User: The target is a bacterial methylated-DNA--protein-cysteine methyltransferase.

Target sequence: MIYTQHYESPLGGILLAADDIGLTGLWFEGQKYFARTLDAVHQEQETAVLSEARRWLDVYFGGQEPDFTPPLHPAGSAFQQEVWALLRRIPCGQTTTYGALAKQLAAERGLSRMSAQAVGGAVGYNVISIIIPCHRVVGTNGSLTGYAGGIDKKAALLRLEMKMMR

Starting minibinder: QKISSKEREKIKRAARKLQEIIIELIIIRHELEQAIKEARRAGDKEAERILEKALKMITKIIKMVMEEKDKLEAAQ

This is the structural model for those sequences.
């Protein structure tokens, strides 16, 4: 069973989704690909996972890097799961590029190269915004394009994280 | 290792400051993109030209600071 809760953030409304294993979704209201992996059968109810995710967001938007992570159970292909695992290793207050991320994945797979465009696609399909930090991936020219929540939210998240590292 | 722990801490602080600068420049670049869109909607060709020149310059600066931060971190 999938359970959902709404969360009000300084950047707008957020929909949280979780199953018995972990958090399955975190979406900004109105974002690209909003709730695309949310099962049609779901109900609004508080759970231990959702409460932990809300605590995580309270700490994060309170201006501190959370020192815990709720259990995560995102639905995706094996390739998407690998990309999302790499995203989770990008430190708060840091950024990387799509090309650098692709090089890192290629190296871990023992490949000579990996398509930055394919990696960018997987980054854009992230189902757990903020906690899986796709907003930390930028273009080599400093472009903020490619964030499902919109460029303004990406900029706001990056600025918030910079203030945390002070 | 030839670098002292004091020198490593100075390098870490400098890299953190460069990262702060990078993020602020990225945000400014985003604001310039919005201003260009507004100039286009208003049909203000002169403002559009000036803002596009600024966007090109800040894009070069971002690349330069990213490169210098990478060099600084490799020195650790």
């Amino acid at each position: 069973m999938i359970y959902t809760q709404h969360y009000e953030s300084p950047l707008g409304g957020i929909l949280l989704a979780a199953d018995d294993i972990g958090l399955t979704g975190l979406w900004f209201e109105g974002q690209k690909y909003f709730a695309r992996t949310l099962d049609a059968v779901h109900q609004e109810q508080e759970t231990a996972v959702l409460s932990e995710a809300r605590r995580w967001l309270d700490v994060y938007f309170g201006g501190q890097e959370p020192d815990f992570t709720p259990p995560l159970h995102p639905a995706g292909s094996a390739f998407q799961q690998e990309v999302w695992a790499l995203l989770r290793r990008i430190p708060c207050g840091q950024t990387t590029t799509y090309g650098a991320l692709a090089k890192q994945l290629a190296a871990e797979r023992g490949l000579s190269r990996m398509s930055a465009q394919a990696v960018g696609g997987a980054v854009g399909y992230n189902v757990i915004s903020i906690i899986i930090p796709c907003h930390r991936v930028v273009g080599t020219n400093g472009s903020l394009t490619g964030y499902a929540g919109g460029i303004d939210k990406k900029a706001a998240l990056l600025r918030l994280e910079m203030k945390m590292m002070r | 290792q030839k670098i002292s722990s004091k020198e490593r801490e100075k390098i870490k602080r400098a890299a953190r400051k460069l990262q702060e600068i990078i993020i602020e420049l990225i945000i400014i670049r985003h604001e310039l993109e919005q201003a260009i869109k507004e100039a286009r909607r208003a049909g203000d060709k002169e403002a559009e030209r000036i803002l596009e020149k600024a966007l090109k310059m800040i894009t070069k600066i971002i690349k330069m600071v990213m490169e210098e931060k990478d060099k600084l971190e490799a020195a650790q």

Model: All structures and binding effects discussed here are computed predictions, not experimental measurements.

User: What does K63→R do to the binder?

Model: K63, on helix 2, rests against target N141. The mutation is predicted to be neutral, so the starting sequence remains the working design. Arginine only grazes target T140, and elsewhere a new salt bridge may offset a lost hydrogen bond.

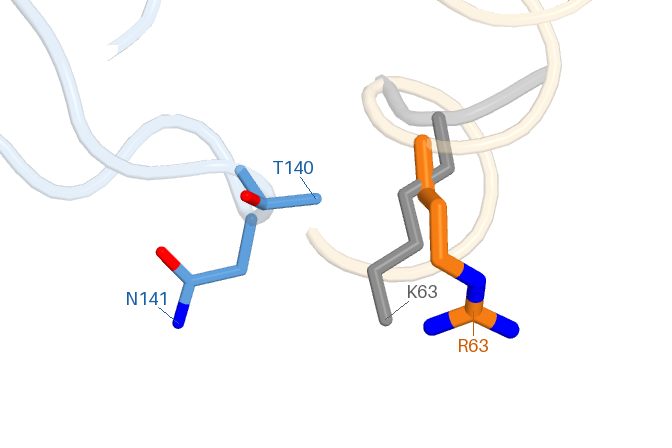
K63→R near target T140 and N141, with the old side chain gray, the new one orange and target residues blue. Only one of the repeated predictions is pictured each time, with dashes for its possible hydrogen bonds; the text follows the consensus of the predictions, so the two can differ.

User: What about E20→N?

Model: E20, on helix 1, lies against target M162. This mutant comes out level in the prediction and is set aside. Asparagine just brushes target G93 and M162, suggesting that removing the negative charge is not enough to help.

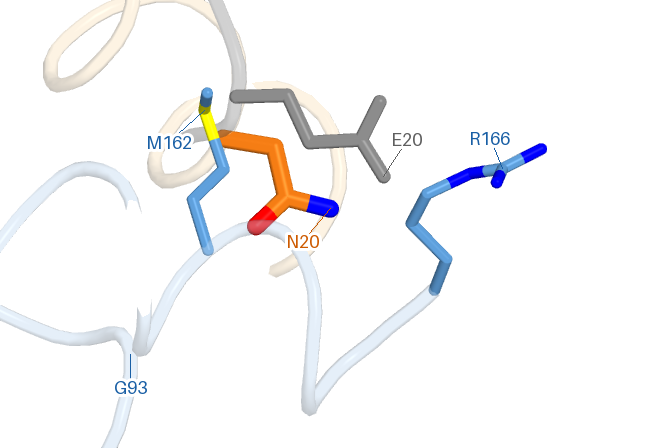
E20→N beside target G93, M162 and R166.

User: And H30→I?

Model: H30, on helix 1, contacts target L144 and I151 and hydrogen-bonds to D152. The predicted effect is strongly negative, so histidine stays. No reliable bound arrangement emerges. Isoleucine is hydrophobic but cannot supply that hydrogen bond or the flat ring, either of which may matter here.

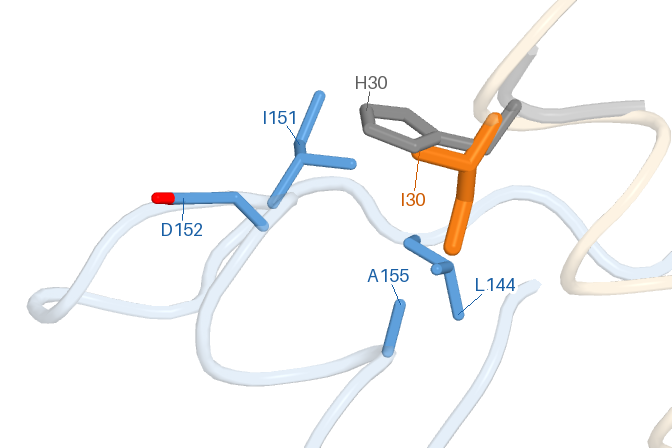
H30→I among target L144, I151, D152 and A155.

User: How does E20→I/I26→L/M66→D fare?

Model: E20 meets target M162, I26 nestles against target V138, G142 and L144, and M66 skims the target's V138–T140 loop. The mutant comes out far behind in the prediction and is dropped. Its placement is too uncertain to describe contacts. Partly burying aspartate's charge against the loop could be costly, but no mutation can be singled out.

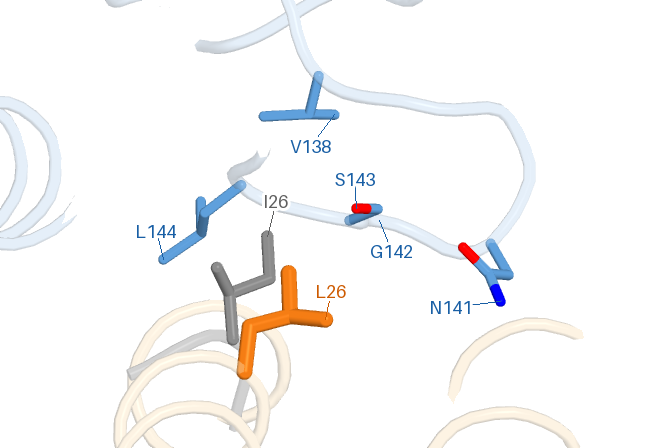
I26→L with target V138, N141, G142, S143 and L144.

User: What happens with I62→T?

Model: I62, on helix 2, touches target G142. The mutation is predicted to be beneficial and enters the working design. Threonine contacts target N141 instead, and a smaller, polar side chain may suit this polar loop. Binder H30 adds packing against target D152, but binder Q19 and R29 lose hydrogen bonds to the target backbone, so the contacts explain the gain only partly.

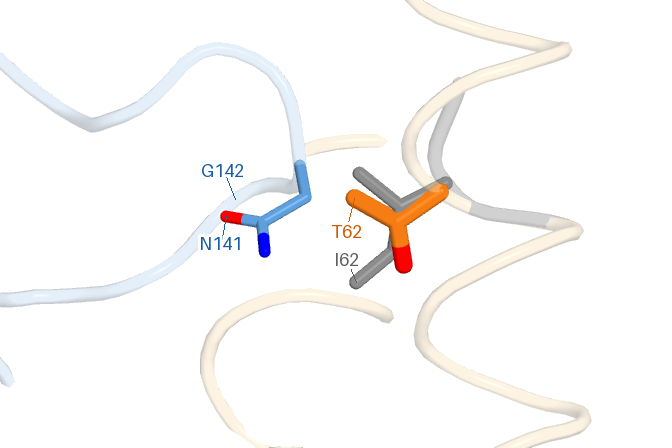
I62→T next to target N141 and G142.

User: What about R29→A/H30→I/K69→F?

Model: R29 now leans on target S143, H30 sits among target L144, I151, D152 and A155, and K69 grazes target Q94. The combination is predicted to be strongly deleterious and is discarded. It yields no trustworthy complex. H30→I did the same alone and could account for this, leaving the other mutations' effects unknown.

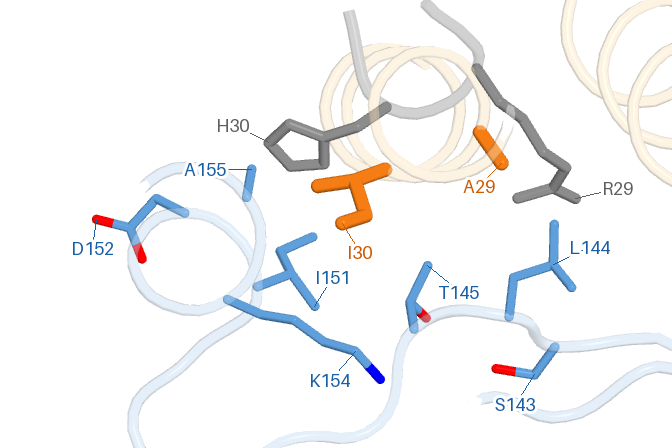
H30→I and R29→A near target S143, L144, I151, D152 and A155.

User: And I22→V?

Model: I22, on helix 1, makes only glancing contact with target T95. The prediction is essentially unchanged, and isoleucine stays. Valine touches the same residue just as lightly, so the extra carbon probably contributes little.

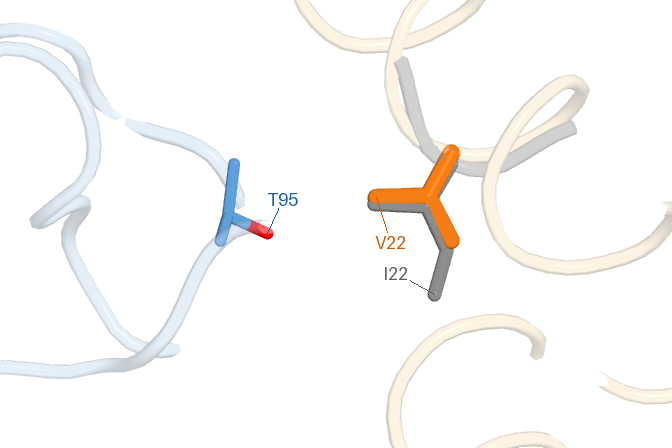
I22→V beside target T95.

User: What does E24→L do?

Model: In the working design, E24 on helix 1 rests on target M162. The predicted effect is neutral, so the mutation is not kept. Leucine makes the same contact, which glutamate's nonpolar stem apparently provides just as well.

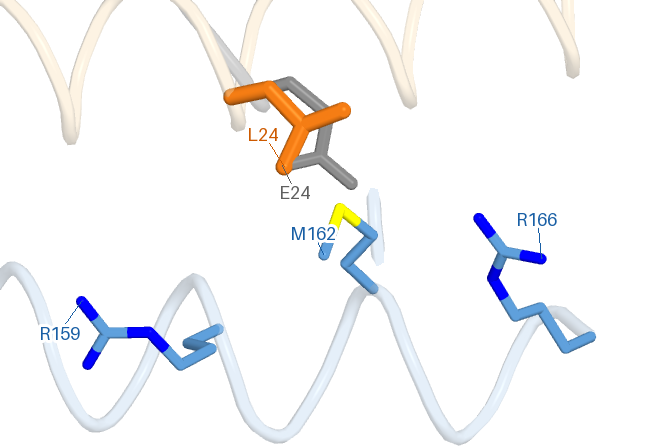
E24→L near target R159, M162 and R166.

User: How about E20→K?

Model: E20 at this point scarcely reaches target M162. The mutant comes out far ahead in the prediction and becomes the working design. Lysine lies along target M162 and M165 and hydrogen-bonds to the backbone of M165 and R166. Binder R16 and Q19 also pick up target M165, and Q19 regains its bond to the backbone of target G93. Since asparagine made no difference, the gain likely reflects lysine's long nonpolar stem and positive tip, which can reach backbone oxygens.

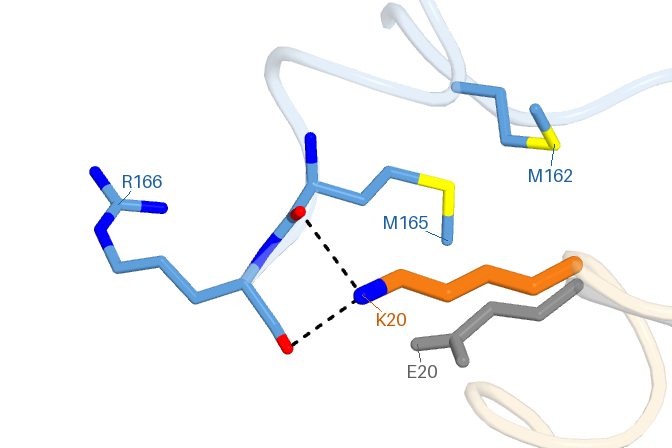
E20→K with target M162, M165 and R166.

User: What comes of I23→L/I26→L/I50→R?

Model: I23 contacts target L158 and M162, I26 contacts target V138, G142 and L144, and I50 has no lasting target partner. The set is predicted to be neutral and is not adopted. L23 adds target G93, L26 retains only target G142, and R50 stays off the interface. Gains and losses may roughly cancel.

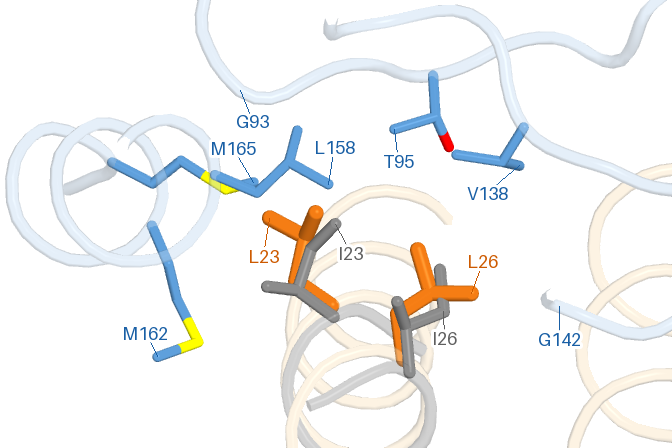
I23→L and I26→L near target G93, V138, G142, L158 and M162.

User: And I27→F?

Model: I27, on helix 1, sits against target R159. The predicted effect is strongly negative, so isoleucine is retained. Phenylalanine reaches target A155 and L158 as well, but binder E31 loses its salt bridge to target R159. Despite the added contacts, the ring may be too bulky for the helices to settle together.

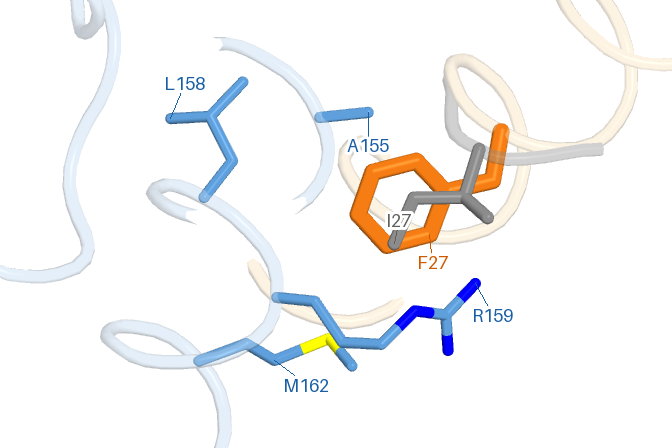
I27→F against target A155, L158, R159 and M162.

User: How does R16→N/Q34→K/K63→M turn out?

Model: R16 rests on target M165, Q34 brushes target I151 and D152, and K63 skims target T140 and N141. The predicted effect is positive, and all three join the working design. N16 keeps its contact and hydrogen-bonds to target Q94, K34 forms a salt bridge with target D152, and M63 settles against target N141. Binder E31 loses its salt bridge here too, so that loss alone is unlikely to explain I27→F. The new polar pairings plausibly help, though no mutation's share is isolated.

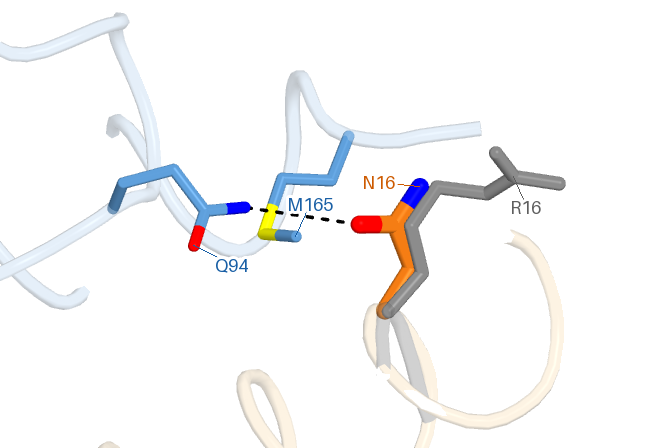
R16→N beside target Q94 and M165.

User: What about I26→L alone?

Model: I26, on helix 1, fits against target V138, G142 and L144. The mutant comes out about even in the prediction, leaving the working design as it is. Leucine loses target V138 but keeps the others, so a similar hydrophobic side chain seems adequate. This points toward E20→I or M66→D in their earlier combination with it, although the background differs.

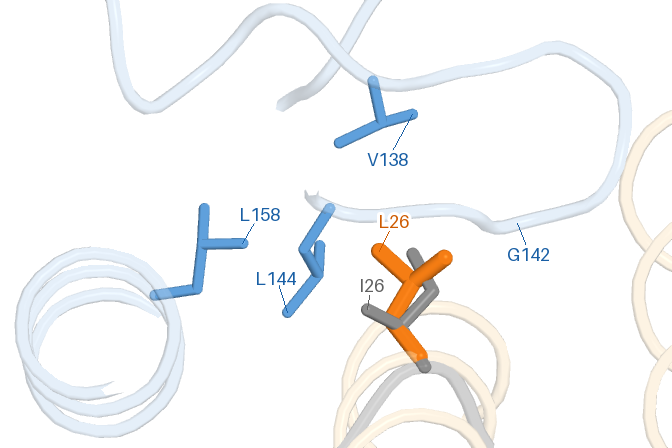
I26→L among target V138, G142, L144 and L158.

User: What does K6→A/E24→L/I27→F do?

Model: K6 makes no consistent target contact, E24 touches target M162, and I27 touches target R159. The mutant is predicted to be deleterious and is not kept. A6 and L24 behave like their predecessors, while F27 again spreads onto target A155 and L158. Binder I23 loses target L158, and binder H30 and K34 lose their polar bonds to target D152. Phenylalanine is the likeliest cause, given its effect alone.

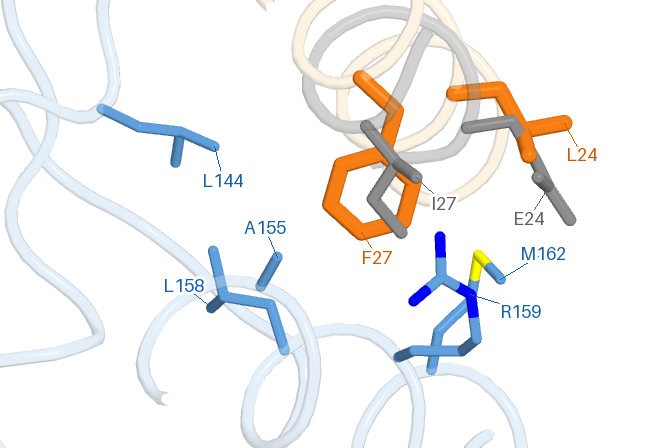
I27→F and E24→L near target L144, A155, L158, R159 and M162.

User: And K20→Y/R29→T/K34→H?

Model: K20 lies on target M162 and M165, bonding to the latter's backbone. R29 bonds to the backbone of target N141 and touches G142 and S143, while K34 pairs with target D152. This mutant falls far behind in the prediction and is dropped. Y20 keeps only target M162, T29 loses steady contact, and H34 replaces the salt bridge with a hydrogen bond. Losing any of these long, positive side chains could contribute.

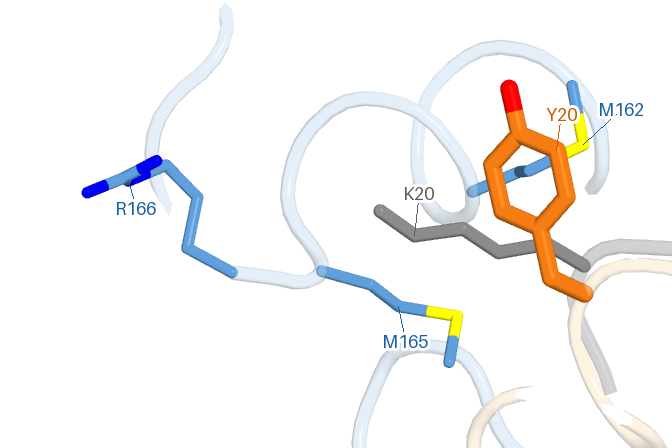
K20→Y with target M162, M165 and R166.

User: Which design is best overall?

Model: The working design, carrying R16→N/E20→K/Q34→K/I62→T/K63→M, comes out far ahead of the start in the prediction, with a confidently modelled interface.

Final sequence: QKISSKEREKIKRAANKLQKIIIELIIIRHELEKAIKEARRAGDKEAERILEKALKMITKITMMVMEEKDKLEAAQ

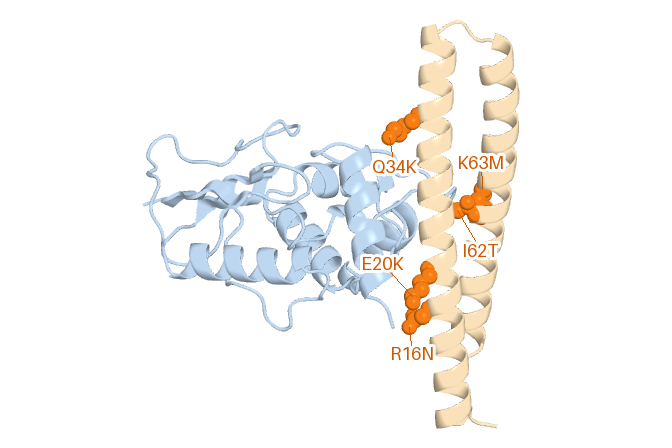
The final complex, with the target pale blue, the binder pale orange and the mutated side chains as orange spheres.

User: What does this target want from a binder?

Model: The predictions favor an interface carried mainly by helix 1, with a medium-sized aliphatic center: I23 against target L158 and M162, I26 against target V138, G142 and L144, and I27 against target R159. Leucine appears tolerated at binder positions 23 and 26.

Around that center, they favor polar anchors. The clearest are lysine at 20, reaching target M162 and M165, and histidine at 30, combining packing with a hydrogen bond to target D152. Less directly supported are K34 opposite target D152, R29 along target N141–S143, and N16 and Q19 bonding to the target's G93–T95 loop. On helix 2, threonine is preferred to isoleucine at 62, while T59 and M63 meet target N141.

The predictions argue against phenylalanine at binder position 27, isoleucine at 30, and replacing the positive residues at 20, 29 and 34 together. Extra hydrophobic contact is not enough if it disturbs the surrounding fit.